Residue swaps in a minibinder against a DMP19 C-terminal domain-containing protein

The target is the bacterial DNA mimic protein DMP19 C-terminal domain-containing protein, and the binder is a minibinder of 70 residues.

Target sequence: MSIFKKLFGGSDKSDCNSENKKLDLEKLLSSDDLNGSIIEVDNYIGDLCLYGDEMDKLTEQQKQFYYNQCLEREINNGGFNQYFFNSSGDFAHKTVQSLQTIGANKTAAILQKAIDQFPNSIVPEDRTERQDILEQIQETADLVWETLDQKFFSYEDDLNTLNIEFVRKNKDKF

Starting binder sequence: MKNLEELRKLVKEEKESTKFSPVDNFFEGVESALDALEESGNEEVAKLALEVFEKRGDSDGALYIIQRKL

This is the structural model for those sequences.
């Protein structure tokens, strides 16, 4: 299992005791620990939507942040294969738009190229239907997605900075 | 741990029904998270992870819960 899990799982509980149930955006946005701030926003939003089960509890801006974090988490852990296999794939087309909204246009282009491996460039929102397609296209798509994973890992867009600036610009929606 | 035993069964069923080999490592990661949950004895996290699996029908949400709450 990746070191990524250790980093995310260990630090958040020790810093925040149960007394503060709401997100303290002013403290978070003043922090020089950019990755820690992203994790705190992601934890708060995850709790609000019951880890994807209650997406209607989120503002549009919170949804967009959630989509961007799902993409990054899944690709870092298992590439585009894992991203499309898991529930993150339900939002693939909305995630292209969400990346464009924060100015992550190079990352949005990478995701769009990954989407283009699906018939008609349509990623089904239904997970069963999507997974059936994945079985059918896997040999050709895997070759393309392996290349796109490597491009994603170069981080040509500074996703942490773009996402936290999106939070800052939309504080009243978080 | 009844909730953990049920969760392992559901994860195993999903893994065995999956015909998309590029995600074998994902399921290995889920199994490792279940092992950590068992070692911790955290019944509250096991219950929540099972509830989320039952609502969503997949290991993805259960893994997310274990990673964030354990």

Every structure, contact and ranking described here is computed by a model; none of it has been measured in an experiment.

The first design carries two swaps, S32A and D58Y, and is compared with the starting binder, which serves as the first reference. Ser32, in the binder's helix 2, has no steady contact with the target. Asp58, in a loop, packs against the target's Arg127 and forms a salt bridge with it. The design ranks far lower, and the starting binder remains the reference. The model gives no dependable placement, so new contacts can't be read. D58Y removes the negative charge that faced Arg127, which may contribute, but the two swaps came together.

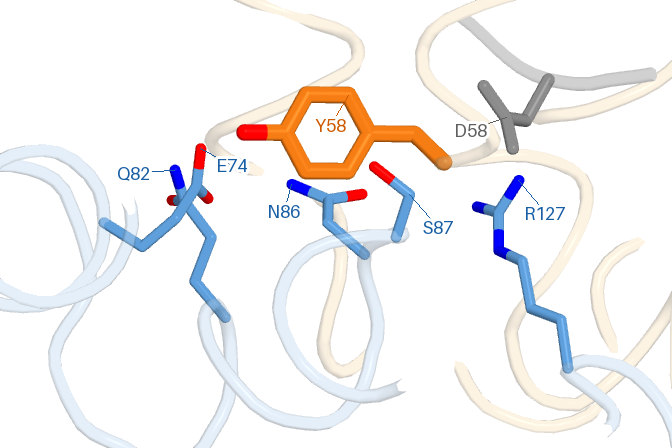
D58Y laid onto the earlier design's pose, with the target's Arg127, Ser87 and Asn86 nearby; the old side chain is gray, the new one orange and the target's residues blue. Each close-up shows one of several predicted models, with close polar atoms joined by dashes; the discussion ignores those that don't recur across predictions.

The next design pairs K55E with L63P. Lys55, in helix 3, packs on the target's Asp53 and forms a salt bridge with it, while Leu63, in helix 4, has no steady target contact. This design is expected to be a far weaker binder, so the reference stays. Its pose is too uncertain to show what the new residues touch. K55E would set a negative charge near the negative Asp53, and proline tends to disrupt helices; either could be at fault.

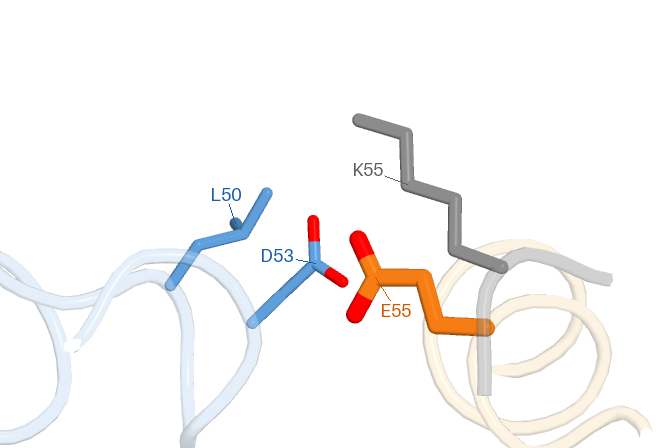
K55E laid onto the earlier design's pose, beside Leu50 and Asp53 of the target.

F20N and K55N come next. Phe20, in a binder loop, packs on the target's Asn81, Phe85, Leu134 and Gln138; Lys55 has the Asp53 contacts just described. With both changed, the design ranks far lower, and the reference is kept. Again the model offers no trustworthy pose. Asparagine is smaller and more polar than phenylalanine and lacks lysine's charge, so both sites plausibly lose something, in shares that can't be separated.

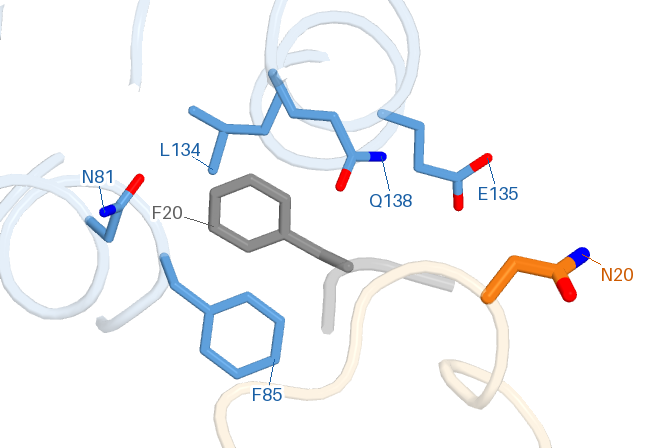
F20N laid onto the earlier design's pose, with the target's Asn81, Phe85, Leu134, Glu135 and Gln138.

Two neighbors in helix 4 change in the following design: L63Y and Y64W. Leu63 has no steady target contact. Tyr64 hydrogen-bonds to the target's Asp42 and packs on its Tyr51 and Arg73. The design ranks higher and becomes the new reference. Tyr63 now packs on and hydrogen-bonds to Asn77 of the target, while Trp64 gives up the bond to Asp42 and packs on Gly46, Tyr51, Tyr66 and Arg73. The larger aromatic surface may outweigh the lost bond, though the gain belongs to the pair.

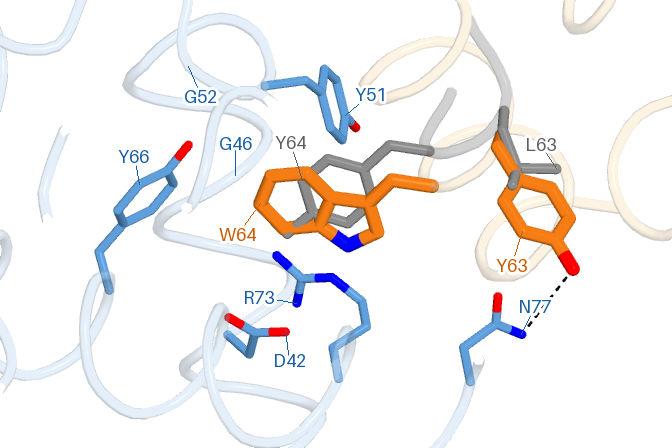
L63Y and Y64W, with the target's Asp42, Gly46, Tyr51, Tyr66, Arg73 and Asn77.

From this reference, a design combines F20T with F26M. Phe20 now packs on the target's Glu135 as well as its earlier partners, and Phe26, in helix 2, packs on Gln82 and Asn86. The result is expected to be a much weaker binder, and the reference holds. Thr20 only grazes Phe85, Gln131, Glu135 and Gln138, whereas Met26 still packs, on Gln82 and Phe85. The small threonine probably can't fill the space of the phenylalanine ring, although F26M may also play a part.

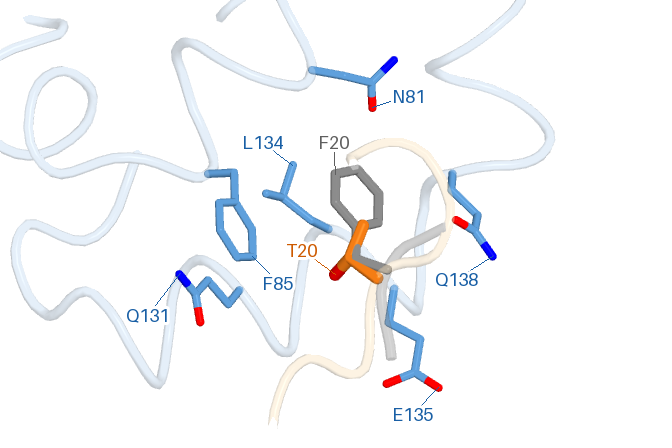
F20T, near the target's Asn81, Phe85, Gln131, Leu134, Glu135 and Gln138.

F20T appears again, this time with K55N. In the reference, Phe20 makes the broad packing already described, and Lys55 packs on the target's Leu50 and Asp53. This design too ranks far lower and is not carried forward. Thr20 keeps only faint contact with Glu135 and Gln138. Asn55 packs on Asp53 and hydrogen-bonds to it, so that contact survives in another form. The thin contact at 20 is the likelier weakness, but the test doesn't isolate it.

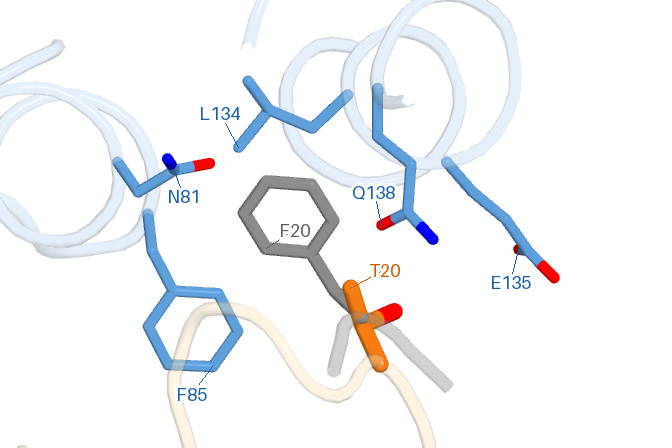
F20T, in the design that also carries K55N, with the target's Asn81, Phe85, Leu134, Glu135 and Gln138.

A single swap follows, Q67V. Gln67, in helix 4, makes only slight contact with the target's Asn77. The design ranks about level with the reference, which stays in place. Val67 has no steady contact. Around it, Tyr63 loses its hydrogen bond to Asn77 and Trp64 stops packing on Gly46 and Tyr51 but gains a hydrogen bond to Glu74. These shifts may roughly cancel, and the contacts don't settle the matter.

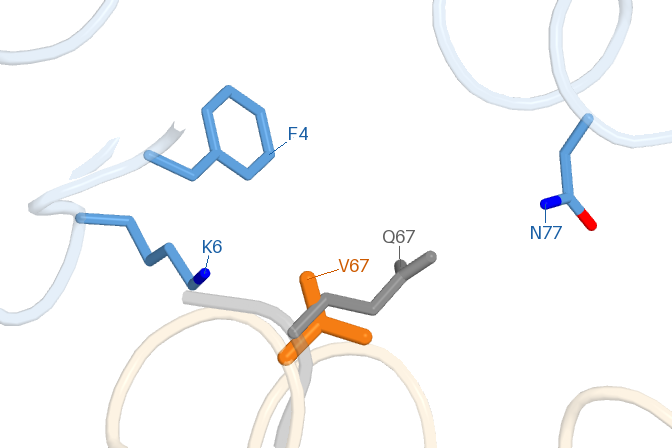
Q67V, with the target's Phe4, Lys6 and Asn77.

F26I and F27D alter adjacent residues in helix 2. Phe26 packs on the target's Gln82 and Asn86, and Phe27 packs on its Phe85. The design ranks far lower, leaving the reference unchanged. The binder shifts in its predicted pose, and neither Ile26 nor Asp27 holds a steady target contact. A charged aspartate is a poor replacement for a ring packed on another ring, which makes F27D a natural suspect, but the pair was changed together.

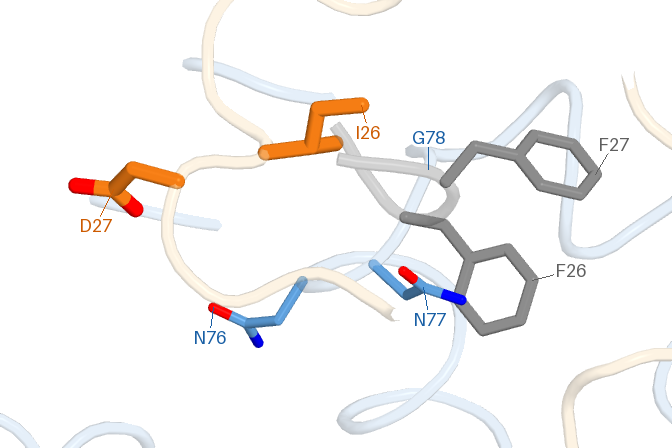
F26I and F27D, with the old binder laid onto the new pose, near the target's Asn76, Asn77 and Gly78.

The next design has P22S and K55H. Pro22, in the same loop as Phe20, packs on the target's Asn81; Lys55 packs on Leu50 and Asp53. The design is expected to be a far weaker binder, and the reference is retained. Yet Ser22 still packs on Asn81 and adds a hydrogen bond to Asp142, while His55 packs on and hydrogen-bonds to Asp53. The contacts don't explain so large a drop.

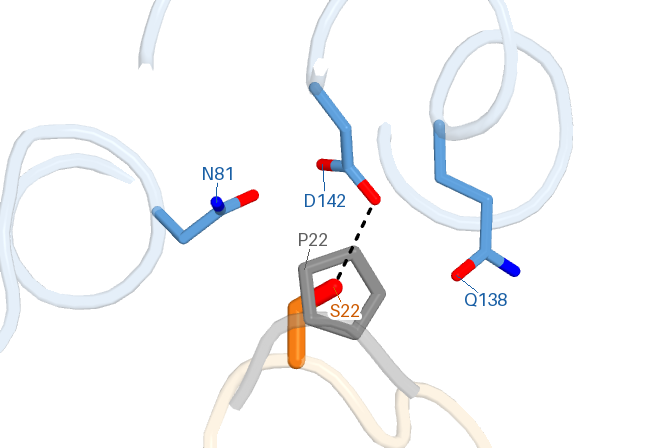
P22S, with the target's Asn81, Gln138 and Asp142.

K19Q and K55P arrive together. Lys19, in a loop, packs on the target's Glu135, and Lys55 on Leu50 and Asp53. This design ranks far lower, so the reference stands. No reliable pose emerges. Both swaps remove a positive charge near an acidic target residue, and K55P also puts a proline in a helix, where it is usually disruptive; the latter may matter most, but that is a guess.

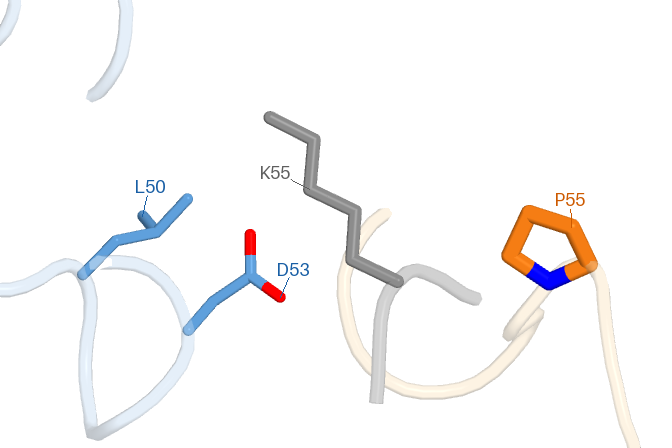
K55P laid onto the earlier design's pose, beside the target's Leu50 and Asp53.

F20Y is made alone. Phe20 packs on the target's Asn81, Phe85, Leu134, Glu135 and Gln138. The design ranks higher and becomes the reference. Tyr20 keeps all of that packing and adds a hydrogen bond to Asn81. Since nothing else changed, the gain belongs to this swap, and the likely reason is that tyrosine keeps the ring while adding a polar group.

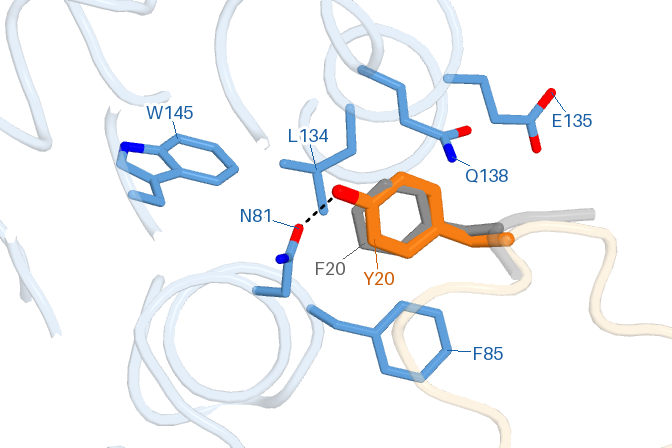
F20Y, with the target's Asn81, Phe85, Leu134, Glu135, Gln138 and Trp145.

Now Y20F is combined with Y63L. In the reference, Tyr20 has its packing and its bond to Asn81, and Tyr63 hydrogen-bonds to Asn77. The design ranks lower, and the reference is unchanged. Phe20 still packs on Asn81, Phe85, Leu134 and Gln138 but lacks the hydrogen bond; Leu63 has no steady target contact. Losing two polar contacts fits the drop, without showing which counts more.

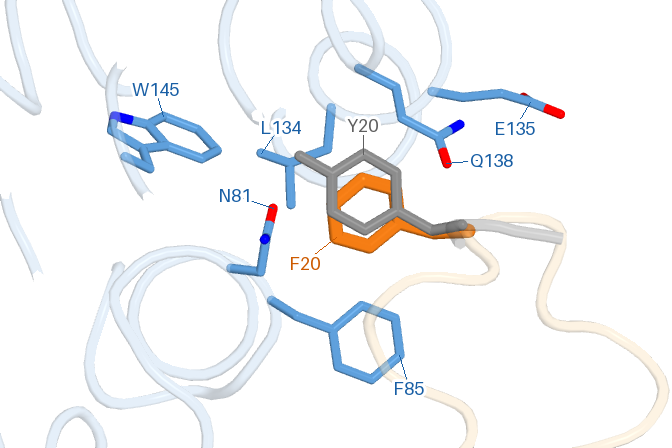
Y20F, with the target's Asn81, Phe85, Leu134, Glu135, Gln138 and Trp145.

G29N and E51K form the next pair. Gly29, in helix 2, has no steady target contact, and Glu51, in helix 3, just brushes Leu50. The design is expected to be a stronger binder and becomes the reference. Directly, little changes: Asn29 lightly touches Asn77, and Lys51 still brushes Leu50. Elsewhere, the backbone of Gly57 gains a hydrogen bond to Arg127, and Asp58 gains hydrogen bonds to Ser87. How the swaps might lead to these is unclear.

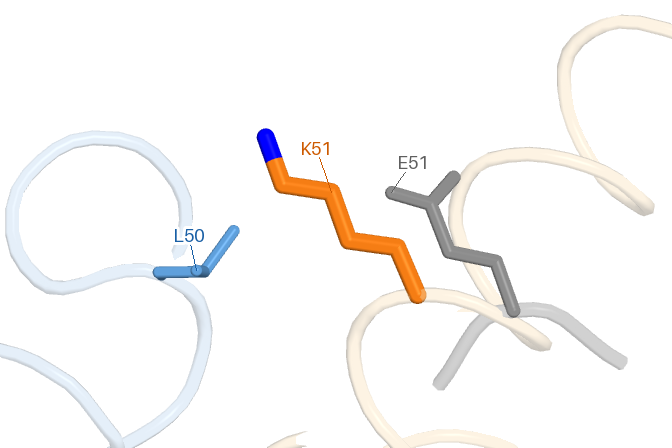
E51K, beside the target's Leu50.

P22L and D58S follow. Pro22 packs on the target's Asn81 and Gln138. Asp58 packs on Arg127, forms a salt bridge with it and hydrogen-bonds to Ser87. The design ranks about the same, and the reference is kept. Leu22 packs on Asn81 and Asp142, while Ser58 keeps only a hydrogen bond to Arg127. Lys55 and Arg56 gain salt bridges with Glu54 and Asp53, which may offset the charge pairing lost at 58.

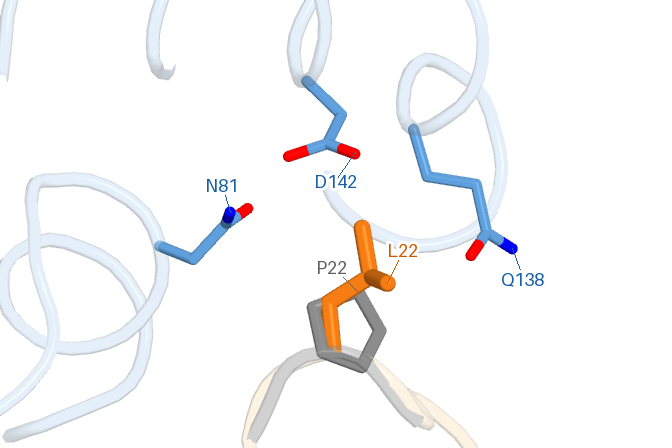
P22L, with the target's Asn81, Gln138 and Asp142.

Y63F is another single swap. Tyr63 packs on the target's Asn77 and hydrogen-bonds to it. The design ranks lower, so the reference remains. Phe63 only skims Asn77, and Asp58 loses its hydrogen bonds to Ser87. Phenylalanine has the ring but not the hydroxyl, so the missing polar contact is a reasonable explanation.

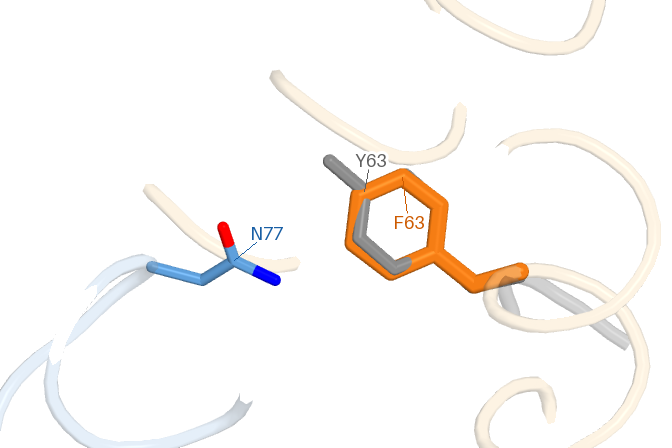
Y63F, beside the target's Asn77.

The last design joins P22E and V23A, both in the loop after Tyr20. Pro22 packs on Asn81 and Gln138 of the target, and Val23 packs on Phe85. The design is expected to be a weaker binder, and the reference stands. Glu22 packs on Asn81 and Asp142, but its negative charge sits close to that of Asp142, a likely penalty. Ala23 still packs on Phe85, though with a smaller side chain.

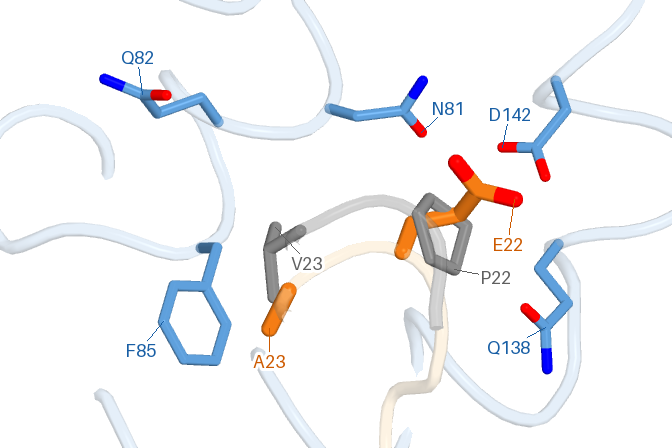
P22E and V23A, with the target's Asn81, Gln82, Phe85, Gln138 and Asp142.

The best design overall therefore carries F20Y, G29N, E51K, L63Y and Y64W, and it ranks far higher than the starting binder.

Final binder sequence: MKNLEELRKLVKEEKESTKYSPVDNFFENVESALDALEESGNEEVAKLALKVFEKRGDSDGAYWIIQRKL

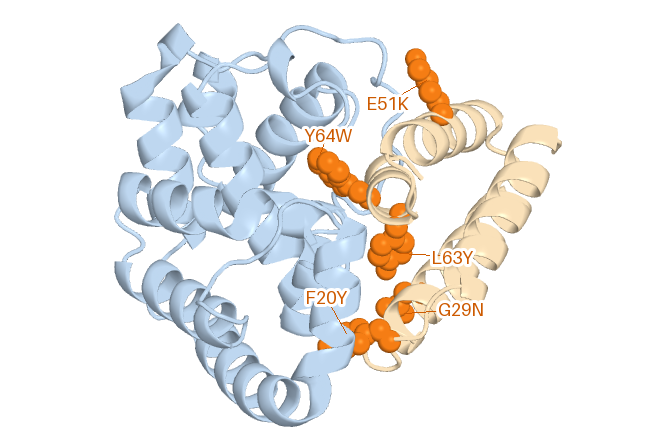
The whole final complex, with the target pale blue, the binder pale orange, and the side chains that differ from the start shown as orange spheres.

Taken together, the predictions favor an aromatic residue at binder position 20, with tyrosine ahead of phenylalanine: it packs across Asn81, Phe85, Leu134, Glu135 and Gln138 and can bond to Asn81. Every design with asparagine or threonine there ranks far lower, always alongside a second swap. At 63, tyrosine looks better than phenylalanine, probably through Asn77, though Q67V loses that same bond without a clear change in rank. Tryptophan at 64 offers broad packing, but its benefit was seen only together with L63Y.

Position 55 seems to want lysine near the acidic Asp53. Glutamate, asparagine, histidine and proline all accompany large drops, yet never alone. In helix 2, the predictions favor keeping Phe26 and Phe27 against Gln82, Asn86 and Phe85, and avoiding a charge at 27, again without a separate test. Position 22 appears to accept leucine better than glutamate, which meets Asp142. At 58, aspartate pairs well with Arg127; serine was tolerated in one pair, while tyrosine came with a large loss. Arg68 and Lys69 form salt bridges with Asp42 and Asp47 and were never changed, so keeping them is the cautious choice. The general advice is to place rings over the target's packing surfaces, put positive charges near its acidic residues, and avoid small replacements at 20, negative charges beside Asp53 or Asp142, and prolines within the helices.